# An antibody Fv against a YokE-like PH domain

The target is a YokE-like PH domain-containing protein from an Acidobacteriota bacterium.

Target sequence: MKAKALLGEFREAEFIGQVAGLRSTYYILRTDKHFILITQSGPLAGNFNLVTRRAVESVQRRFGGKKGLTSAEILKRSSAVKERFDVLRILYVLEAMKQATKRIAKPPARGFVFDLKKRR

Starting Fv, numbered sequentially along each chain: VH: QVQLQQSGAELVKPGASVKISCKASGYTFTRDYFNWVKQRPGKGLEWIGQIGLANGSTNYNGKFKGKATLTADKSSSTAYMQFSSLTSEDSAVYFCARNAANPNSIFAYWGQGTTLTVSS VL: DIQMTQTTSSLSASLGDRVSISCRASQDIFLFFNWYQQKPDGTVKLLIHYTKVLQSGVPSRFSGSGFGTDYSLTITNLEQEDIATYFCQQPKSGSLTFGAGTKLEIK

Here is the predicted structure of the unmutated complex.
């Protein structure tokens, strides 16, 4: 079901950009219903993850125009997202789409801080 | 631009050993991996193995375990591949290759190749 | 080991043509799939990684598609510099297996 159901959708995937994570590069493709994030955590250790287009739109709608956001803050205030890593993936997608920018957090904070652009 | 310079052609007799080098123009990646690839005349490409410059970690294609030994010198940014007990089947062009912006297994940069001829 | 099969060993086309080169994996490799170009002088470069991501400096007339086991490289508006052998590769696991290559010649 999962791989077979996605087969046709993934054949039509469009590469939309790449973004730098803390330890690796994420390559981002867009499909009809999903975004695919491809990365490798080490030699011979490739992986991909999915986020729905709906979840990305929900985060953009709710947090668009806000600055200084962390993934933890968005997770706490979003019902559409189940885990902090899903929020981070959504934010990488928004960055690839030029709808967010990021910077390294200043100590004592860690990770990335995101500024989201207003929805058009 | 990254450049990989390989040692020159080798002509050796069956049963001998040989050591081929690959020097990178220095860069700052701490997780650089050097990959080695074999190409026999009129045949495709075979991955031999890889070595991490910073940690010396190796991964070998099982076909080449015991045949090839990979080493690296961090201070000179040079990777080495040593063969032992050479036969005519080892006559080939040998390439080194390394990753670009991500230390994973993508072979973005290739050396010029080293021709090895094993002849009686 | 995952085998990579390029059933077409050579292909002839004219300048300006559109061509496609196919590669099949013996099992699902999803999007973990690369294309390489080897020029007649022996030099090798990466063209496409992760099925669809063009390497920096590669002309946009090159494109990739596929998922699962079936993959293709498409070259439009063929130019003289495109004379080369094209290799597919799975970077997913094990032996990082390459296809046998497809030689492209221009009439």
């Amino acid at each position: 079901m999962k791989a077979k159901a996605l087969l046709g959708e993934f054949r039509e995937a469009e590469f939309i950009g790449q973004v730098a994570g803390l330890r690796s590069t994420y390559y981002i493709l867009r499909t009809d219903k999903h975004f695919i994030l491809i990365t490798q955590s080490g030699p011979l250790a490739g992986n991909f993850n999915l986020v729905t287009r709906r979840a990305v739109e929900s985060v953009q709608r709710r947090f668009g125009g806000k600055k200084g956001l962390t993934s933890a803050e968005i997770l706490k205030r979003s019902s559409a997202v189940k885990e902090r890593f899903d929020v981070l993936r959504i934010l990488y997608v928004l960055e690839a789409m030029k709808q967010a920018t990021k910077r390294i957090a200043k100590p004592p904070a860690r990770g990335f801080v995101f500024d989201l652009k207003k929805r058009r | 631009q990254v450049q990989l310079q390989q040692s020159g052609a080798e002509l050796v007799k069956p049963g001998a050993s040989v050591k081929i080098s690959c020097k990178a123009s220095g860069y700052t990646f701490t997780r650089d991996y050097f990959n080695w690839v074999k190409q026999r005349p009129g045949k495709g490409l075979e991955w031999i193995g890889q070595i991490g410059l910073a940690n010396g970690s190796t991964n070998y294609n099982g076909k080449f375990k015991g045949k090839a030994t990979l080493t690296a010198d961090k201070s000179s940014s040079t990777a080495y591949m040593q063969f032992s007990s050479l036969t005519s089947e080892d006559s080939a062009v040998y390439f080194c290759a390394r990753n670009a912006a991500n230390p994973n297994s993508i072979f973005a940069y290739w050396g010029q190749g080293t021709t090895l001829t094993v002849s009686s | 080991d995952i085998q990579m099969t390029q059933t077409t060993s050579s292909l002839s086309a004219s300048l300006g043509d559109r061509v496609s080169i196919s590669c099949r994996a013996s099992q699902d490799i999803f999007l973990f799939f690369n294309w390489y170009q080897q020029k007649p002088d022996g030099t090798v470069k990466l063209l496409i990684h992760y099925t669809k991501v063009l390497q920096s400096g590669v002309p946009s007339r090159f494109s990739g598609s596929g998922f699962g086991t079936d993959y293709s490289l498409t070259i439009t508006n063929l130019e003289q510099e495109d004379i080369a052998t094209y290799f597919c590769q799975q970077p997913k696991s094990g032996s990082l297996t390459f296809g046998a290559g497809t030689k492209l010649e221009i009439k």

Nothing here was measured: both the structures and the effects on binding are computer predictions.

## CDR-H3 and CDR-L2

The first step was VH P103G, replacing a CDR-H3 proline with no steady target contact. The variant looked like a better predicted binder and became the reference. Glycine only grazed target G42 and P43, but VH N102 now met target S24, and VH S105 gained a backbone hydrogen bond to target Q40. Removing the rigid ring probably let the loop settle.

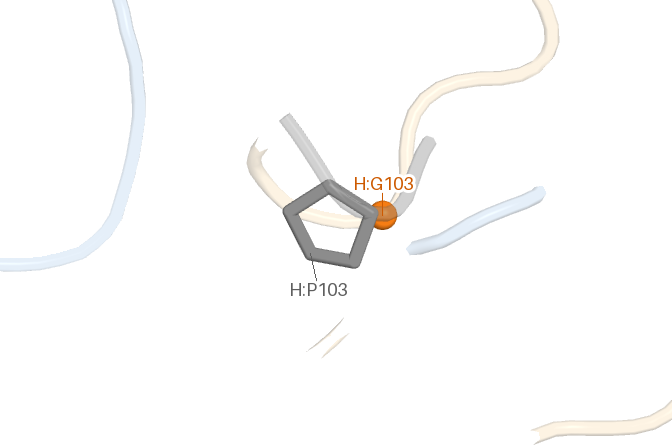
VH P103G, with no target residue near enough to draw; close-ups show old side chains in gray, new ones in orange and target residues in blue. In every panel, a dashed line is a polar contact in that particular model; some don't hold up in repeat predictions, and the text doesn't count them.

Next came VL V53I in CDR-L2, where valine rested against target F15 and Y27. It made predicted binding stronger and was kept. Isoleucine touched the same aromatic pair, perhaps fitting more snugly with its extra carbon. Elsewhere, VH W47 reached target L44, and VL K92 formed a backbone hydrogen bond with target G46.

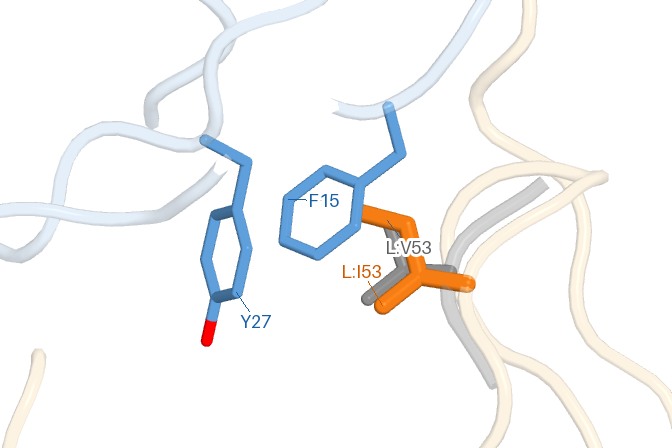
VL V53I beside target F15 and Y27.

## Around target Q40 to N47

The following step combined VH N102P, VH N104F and VL L96Y. The original residues, respectively, hydrogen-bonded to target T25, leaned on Q40 and touched L44. In our computational screen, the trio was predicted to weaken binding and was dropped. The phenylalanine lay along target S41 to P43 and the tyrosine bonded to L44's backbone, but the T25 bond vanished, as did VH S105's bond to target P43. Proline may have stiffened the loop, though no replacement was isolated.

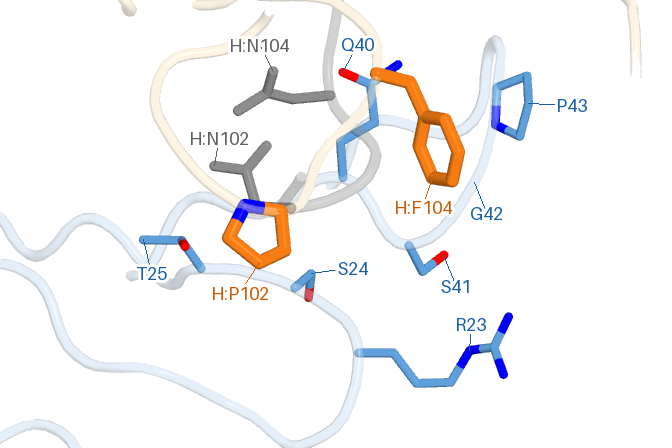
VH N104F and N102P near target R23 to T25 and Q40 to P43.

VH S105D, VL L31T and VL F32I came together. The serine hydrogen-bonded with target Q40 and P43, the leucine touched F10 and I38, and the phenylalanine covered I38, G46 and N47. Checked in silico, the set looked like a large downgrade, with no reliable placement on the target. Shrinking two hydrophobic side chains and adding charge at a hydrogen-bonding site were both plausible causes.

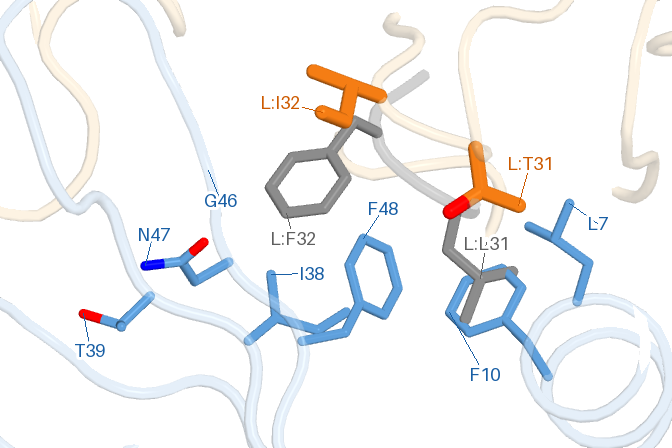
VL F32I and L31T near target F10, I38, G46 and N47.

VL S93N changed a CDR-L3 serine that just brushed target L44. The variant looked neither better nor worse in the model, so the reference stood. Asparagine made equally little contact, suggesting a peripheral position.

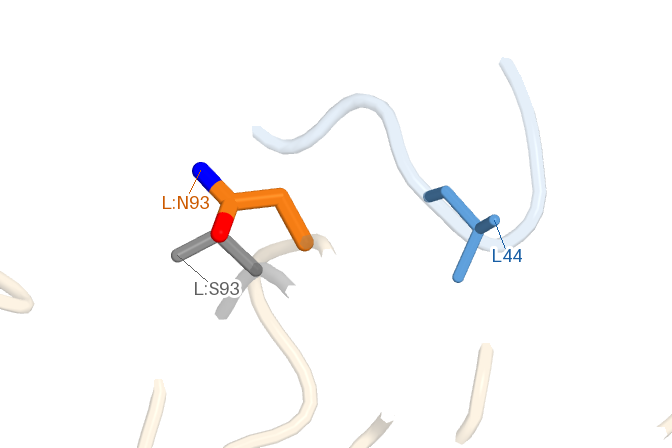
VL S93N beside target L44.

VH N104E replaced the asparagine lying against target Q40. It made predicted binding no different and was not kept. Glutamate added a hydrogen bond to target Y27, but VL P91 and K92 lost their backbone bonds to target Q40 and G46, possibly cancelling the gain.

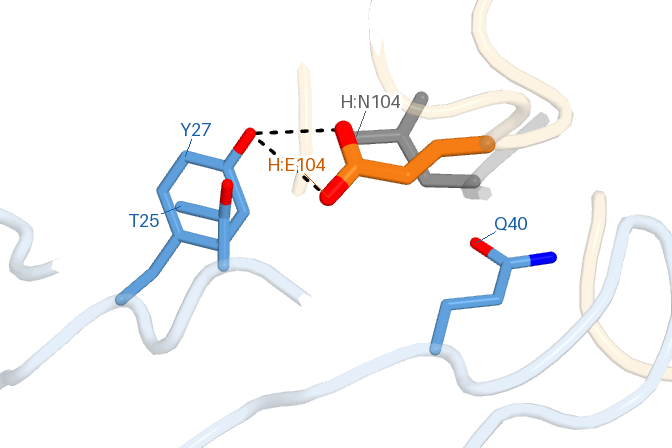
VH N104E with target T25, Y27 and Q40.

VL S93G returned to the serine skimming target L44. Our screen predicted essentially unchanged binding, and serine stayed. Glycine also just skimmed that leucine, so neither a larger side chain nor its absence seemed to matter.

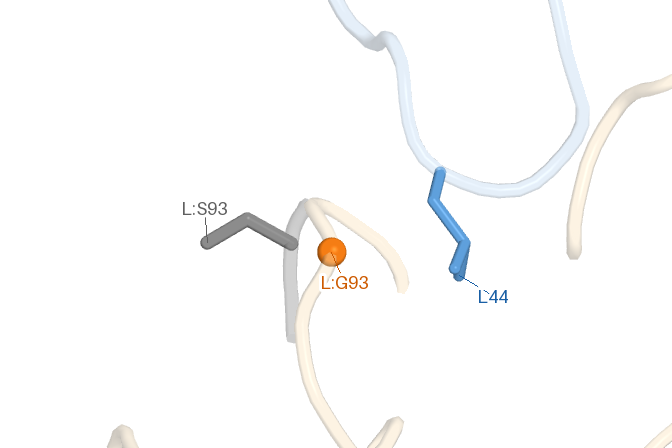
VL S93G beside target L44.

## Around target F10, Y27 and I38

VL Y50F removed the hydroxyl from a CDR-L2 tyrosine that lay against target Y27 and I38 and hydrogen-bonded to Q40. In silico, it looked like a major downgrade and was discarded. The model could no longer place the Fv with confidence. Since the ring remained, this reference probably depended on the hydroxyl's polar contact.

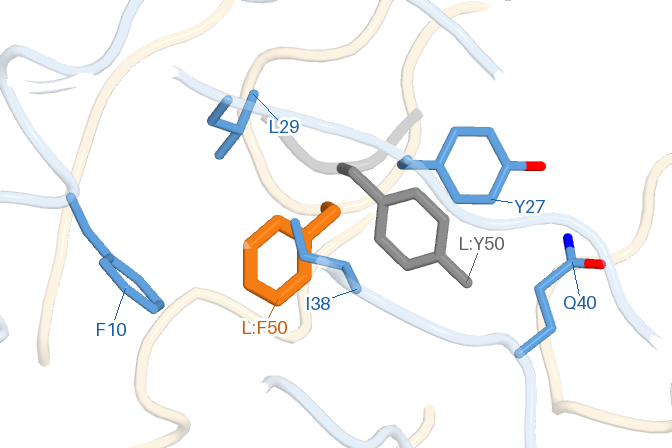
VL Y50F among target Y27, I38 and Q40.

The next step joined VH N102G, VL L31I and VL T51V. The asparagine bonded to target T25, the leucine touched F10 and I38, and the threonine had no steady partner. The variant's predicted binding resembled that of the reference, which was retained. Glycine gave up the bond, isoleucine kept leucine's partners, and valine reached target F10, while VL F32 lost target I38. Gains and losses may have balanced.

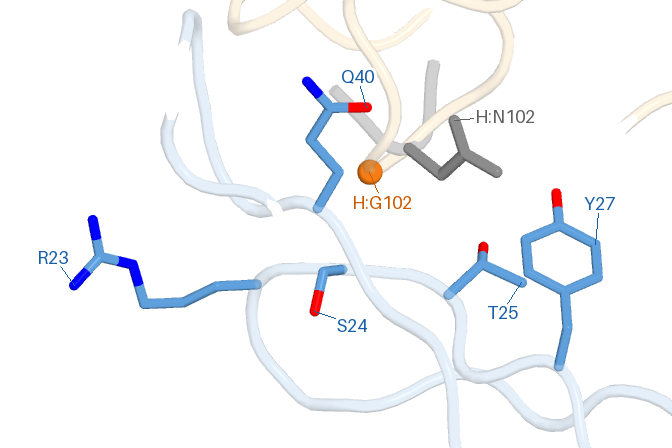
VH N102G near target R23 to T25, Y27 and Q40.

## CDR-L1 and CDR-L3

VL D28E lengthened a CDR-L1 aspartate that had no consistent target contact. It made no real difference to predicted binding and was left behind. Glutamate only brushed target L7, probably too lightly to matter.

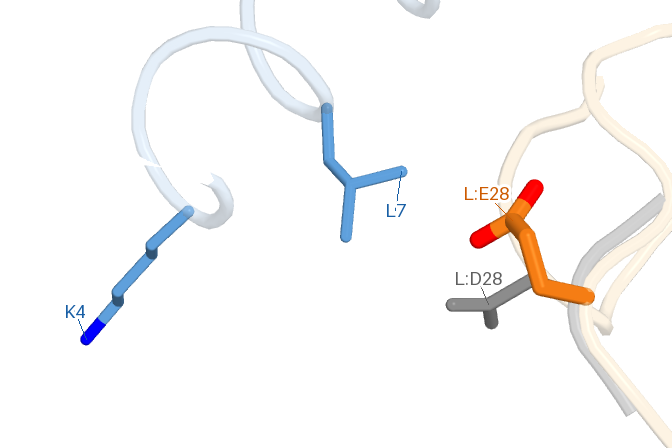
VL D28E near target K4 and L7.

VL K92W altered a CDR-L3 lysine whose backbone bonded with target G46. Our screen predicted about the same binding, so lysine remained. Tryptophan kept the bond and spread over target G46, N47 and F48, but VH contacts with target P43 and L44 fell away. The ring apparently traded one patch for another.

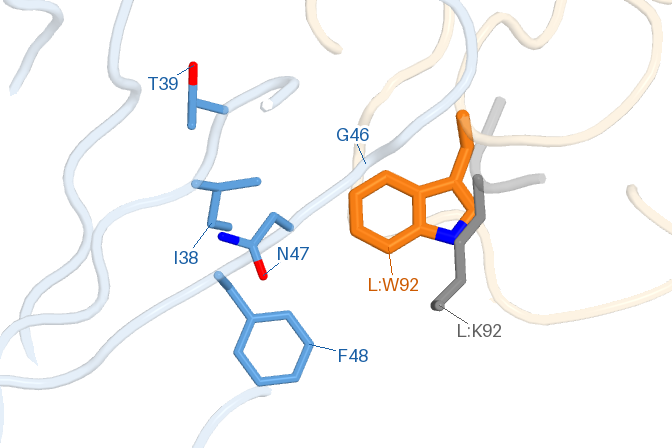
VL K92W beside target G46, N47 and F48.

## The target's R23 to Y27 stretch

VH N102G and VL T51V returned, now with the framework replacement VL H49F. The asparagine bonded to target T25, the threonine lacked steady contact, and the histidine lay against target Y27. Checked in silico, this looked like a large upgrade, and all three entered the reference.

Phenylalanine stayed against target Y27 and valine reached F10. Glycine made only light contact, while VH A101 and N104 gained hydrogen bonds with target T25 and Q40. The earlier, neutral trio had VL L31I in place of H49F, suggesting that a less polar ring suited target Y27. However, keeping VL L31 or cooperation among the replacements could also have mattered.

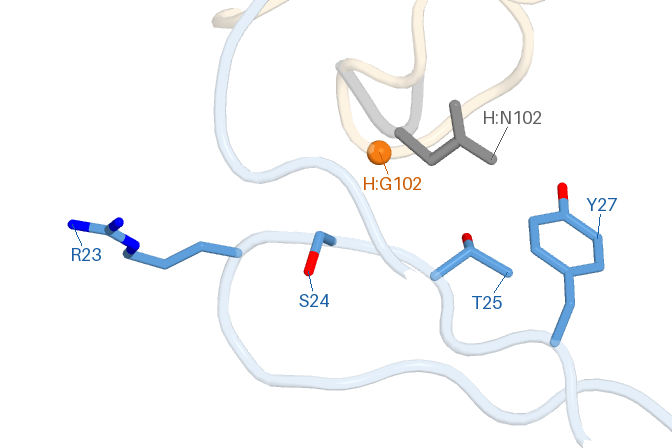
VH N102G near target R23, S24, T25 and Y27.

VH R31V replaced a CDR-H1 arginine that touched target R23 and bonded to its backbone, bringing two positive charges close. The variant looked like neither a better nor a worse predicted binder, and arginine stayed. Valine made no steady contact, so relief from repulsion may have offset the lost bond.

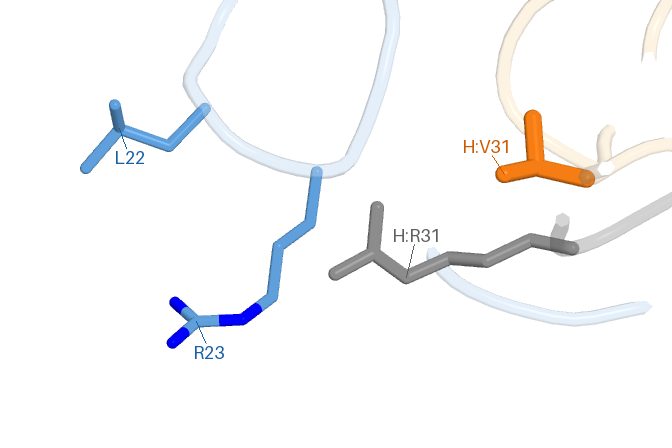
VH R31V near target L22 and R23.

VL F49V shrank the side chain lying against target Y27. It made predicted binding weaker, so phenylalanine was retained. Valine still touched that tyrosine, but VH N104 lost its bond to target Q40. Hydrophobicity alone seemed insufficient; a broad ring probably covered the tyrosine better.

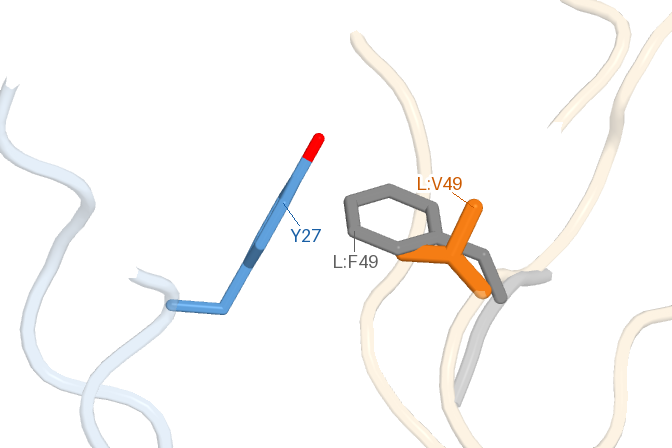
VL F49V beside target Y27.

## CDR-H2 and CDR-L2

VH N59F, VL Y50F and VL I53F were tried together. The asparagine grazed target P43 and L44, the tyrosine touched Y27 and I38, and the isoleucine met F15. Our screen predicted weaker binding, and the reference held.

VH F59 met target P43, VL F50 kept both partners, and VL F53 spread across target F10, A13 to F15 and L29. Yet VH N104 lost its bond to target Q40, and VL L31 left target F48. VL Y50 no longer bonded to Q40 in this reference, perhaps explaining why losing its hydroxyl was less disruptive here. No single replacement could be blamed.

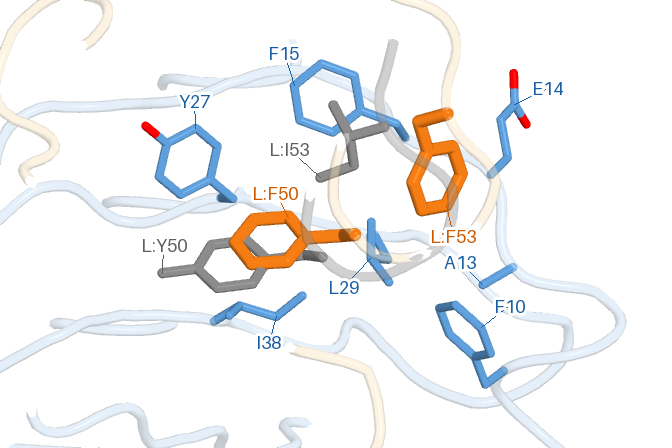
VL I53F and Y50F near target F10, F15, Y27, L29 and I38.

## What this target wants

The best design carried VH N102G and P103G with VL H49F, T51V and V53I. Its predicted binding was far better than the starting Fv's, with a confidently modelled interface.

Final sequence: VH: QVQLQQSGAELVKPGASVKISCKASGYTFTRDYFNWVKQRPGKGLEWIGQIGLANGSTNYNGKFKGKATLTADKSSSTAYMQFSSLTSEDSAVYFCARNAAGGNSIFAYWGQGTTLTVSS VL: DIQMTQTTSSLSASLGDRVSISCRASQDIFLFFNWYQQKPDGTVKLLIFYVKILQSGVPSRFSGSGFGTDYSLTITNLEQEDIATYFCQQPKSGSLTFGAGTKLEIK

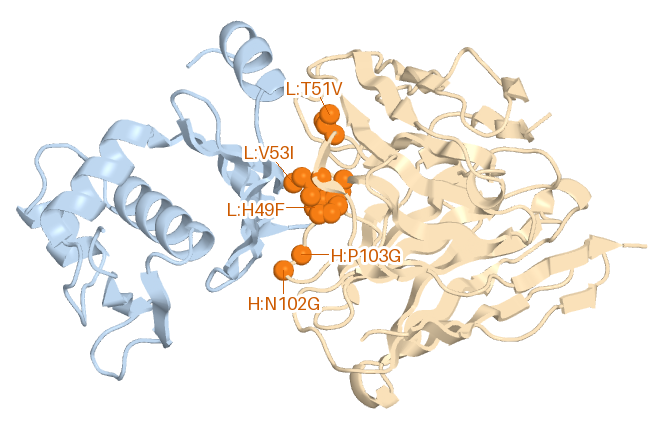
The final complex, with the target in pale blue, the binder in pale orange and the changed side chains as orange spheres.

The predictions favored hydrophobic coverage from VL: phenylalanine at 49 and tyrosine at 50 against target Y27, valine at 51 against F10, and isoleucine at 53 against F15. VL F30, L31, F32 and F67 extended that coverage over the target's L6 to F10 helix, I38 and F48, while VL K52 bonded to the backbone at the helix's end.

In CDR-H3, they favored glycines at VH 102 and 103, with neighboring VH A101, N104 and S105 hydrogen-bonding to target T25, Q40 and P43.

They argued against removing the VL Y50 hydroxyl, shrinking VL F49, or shrinking VL L31 and F32 while charging VH 105. Replacements at VL 28, 92 and 93 or VH 31 offered no predicted gain, and extra aromatic bulk did not help when existing hydrogen bonds were lost with it.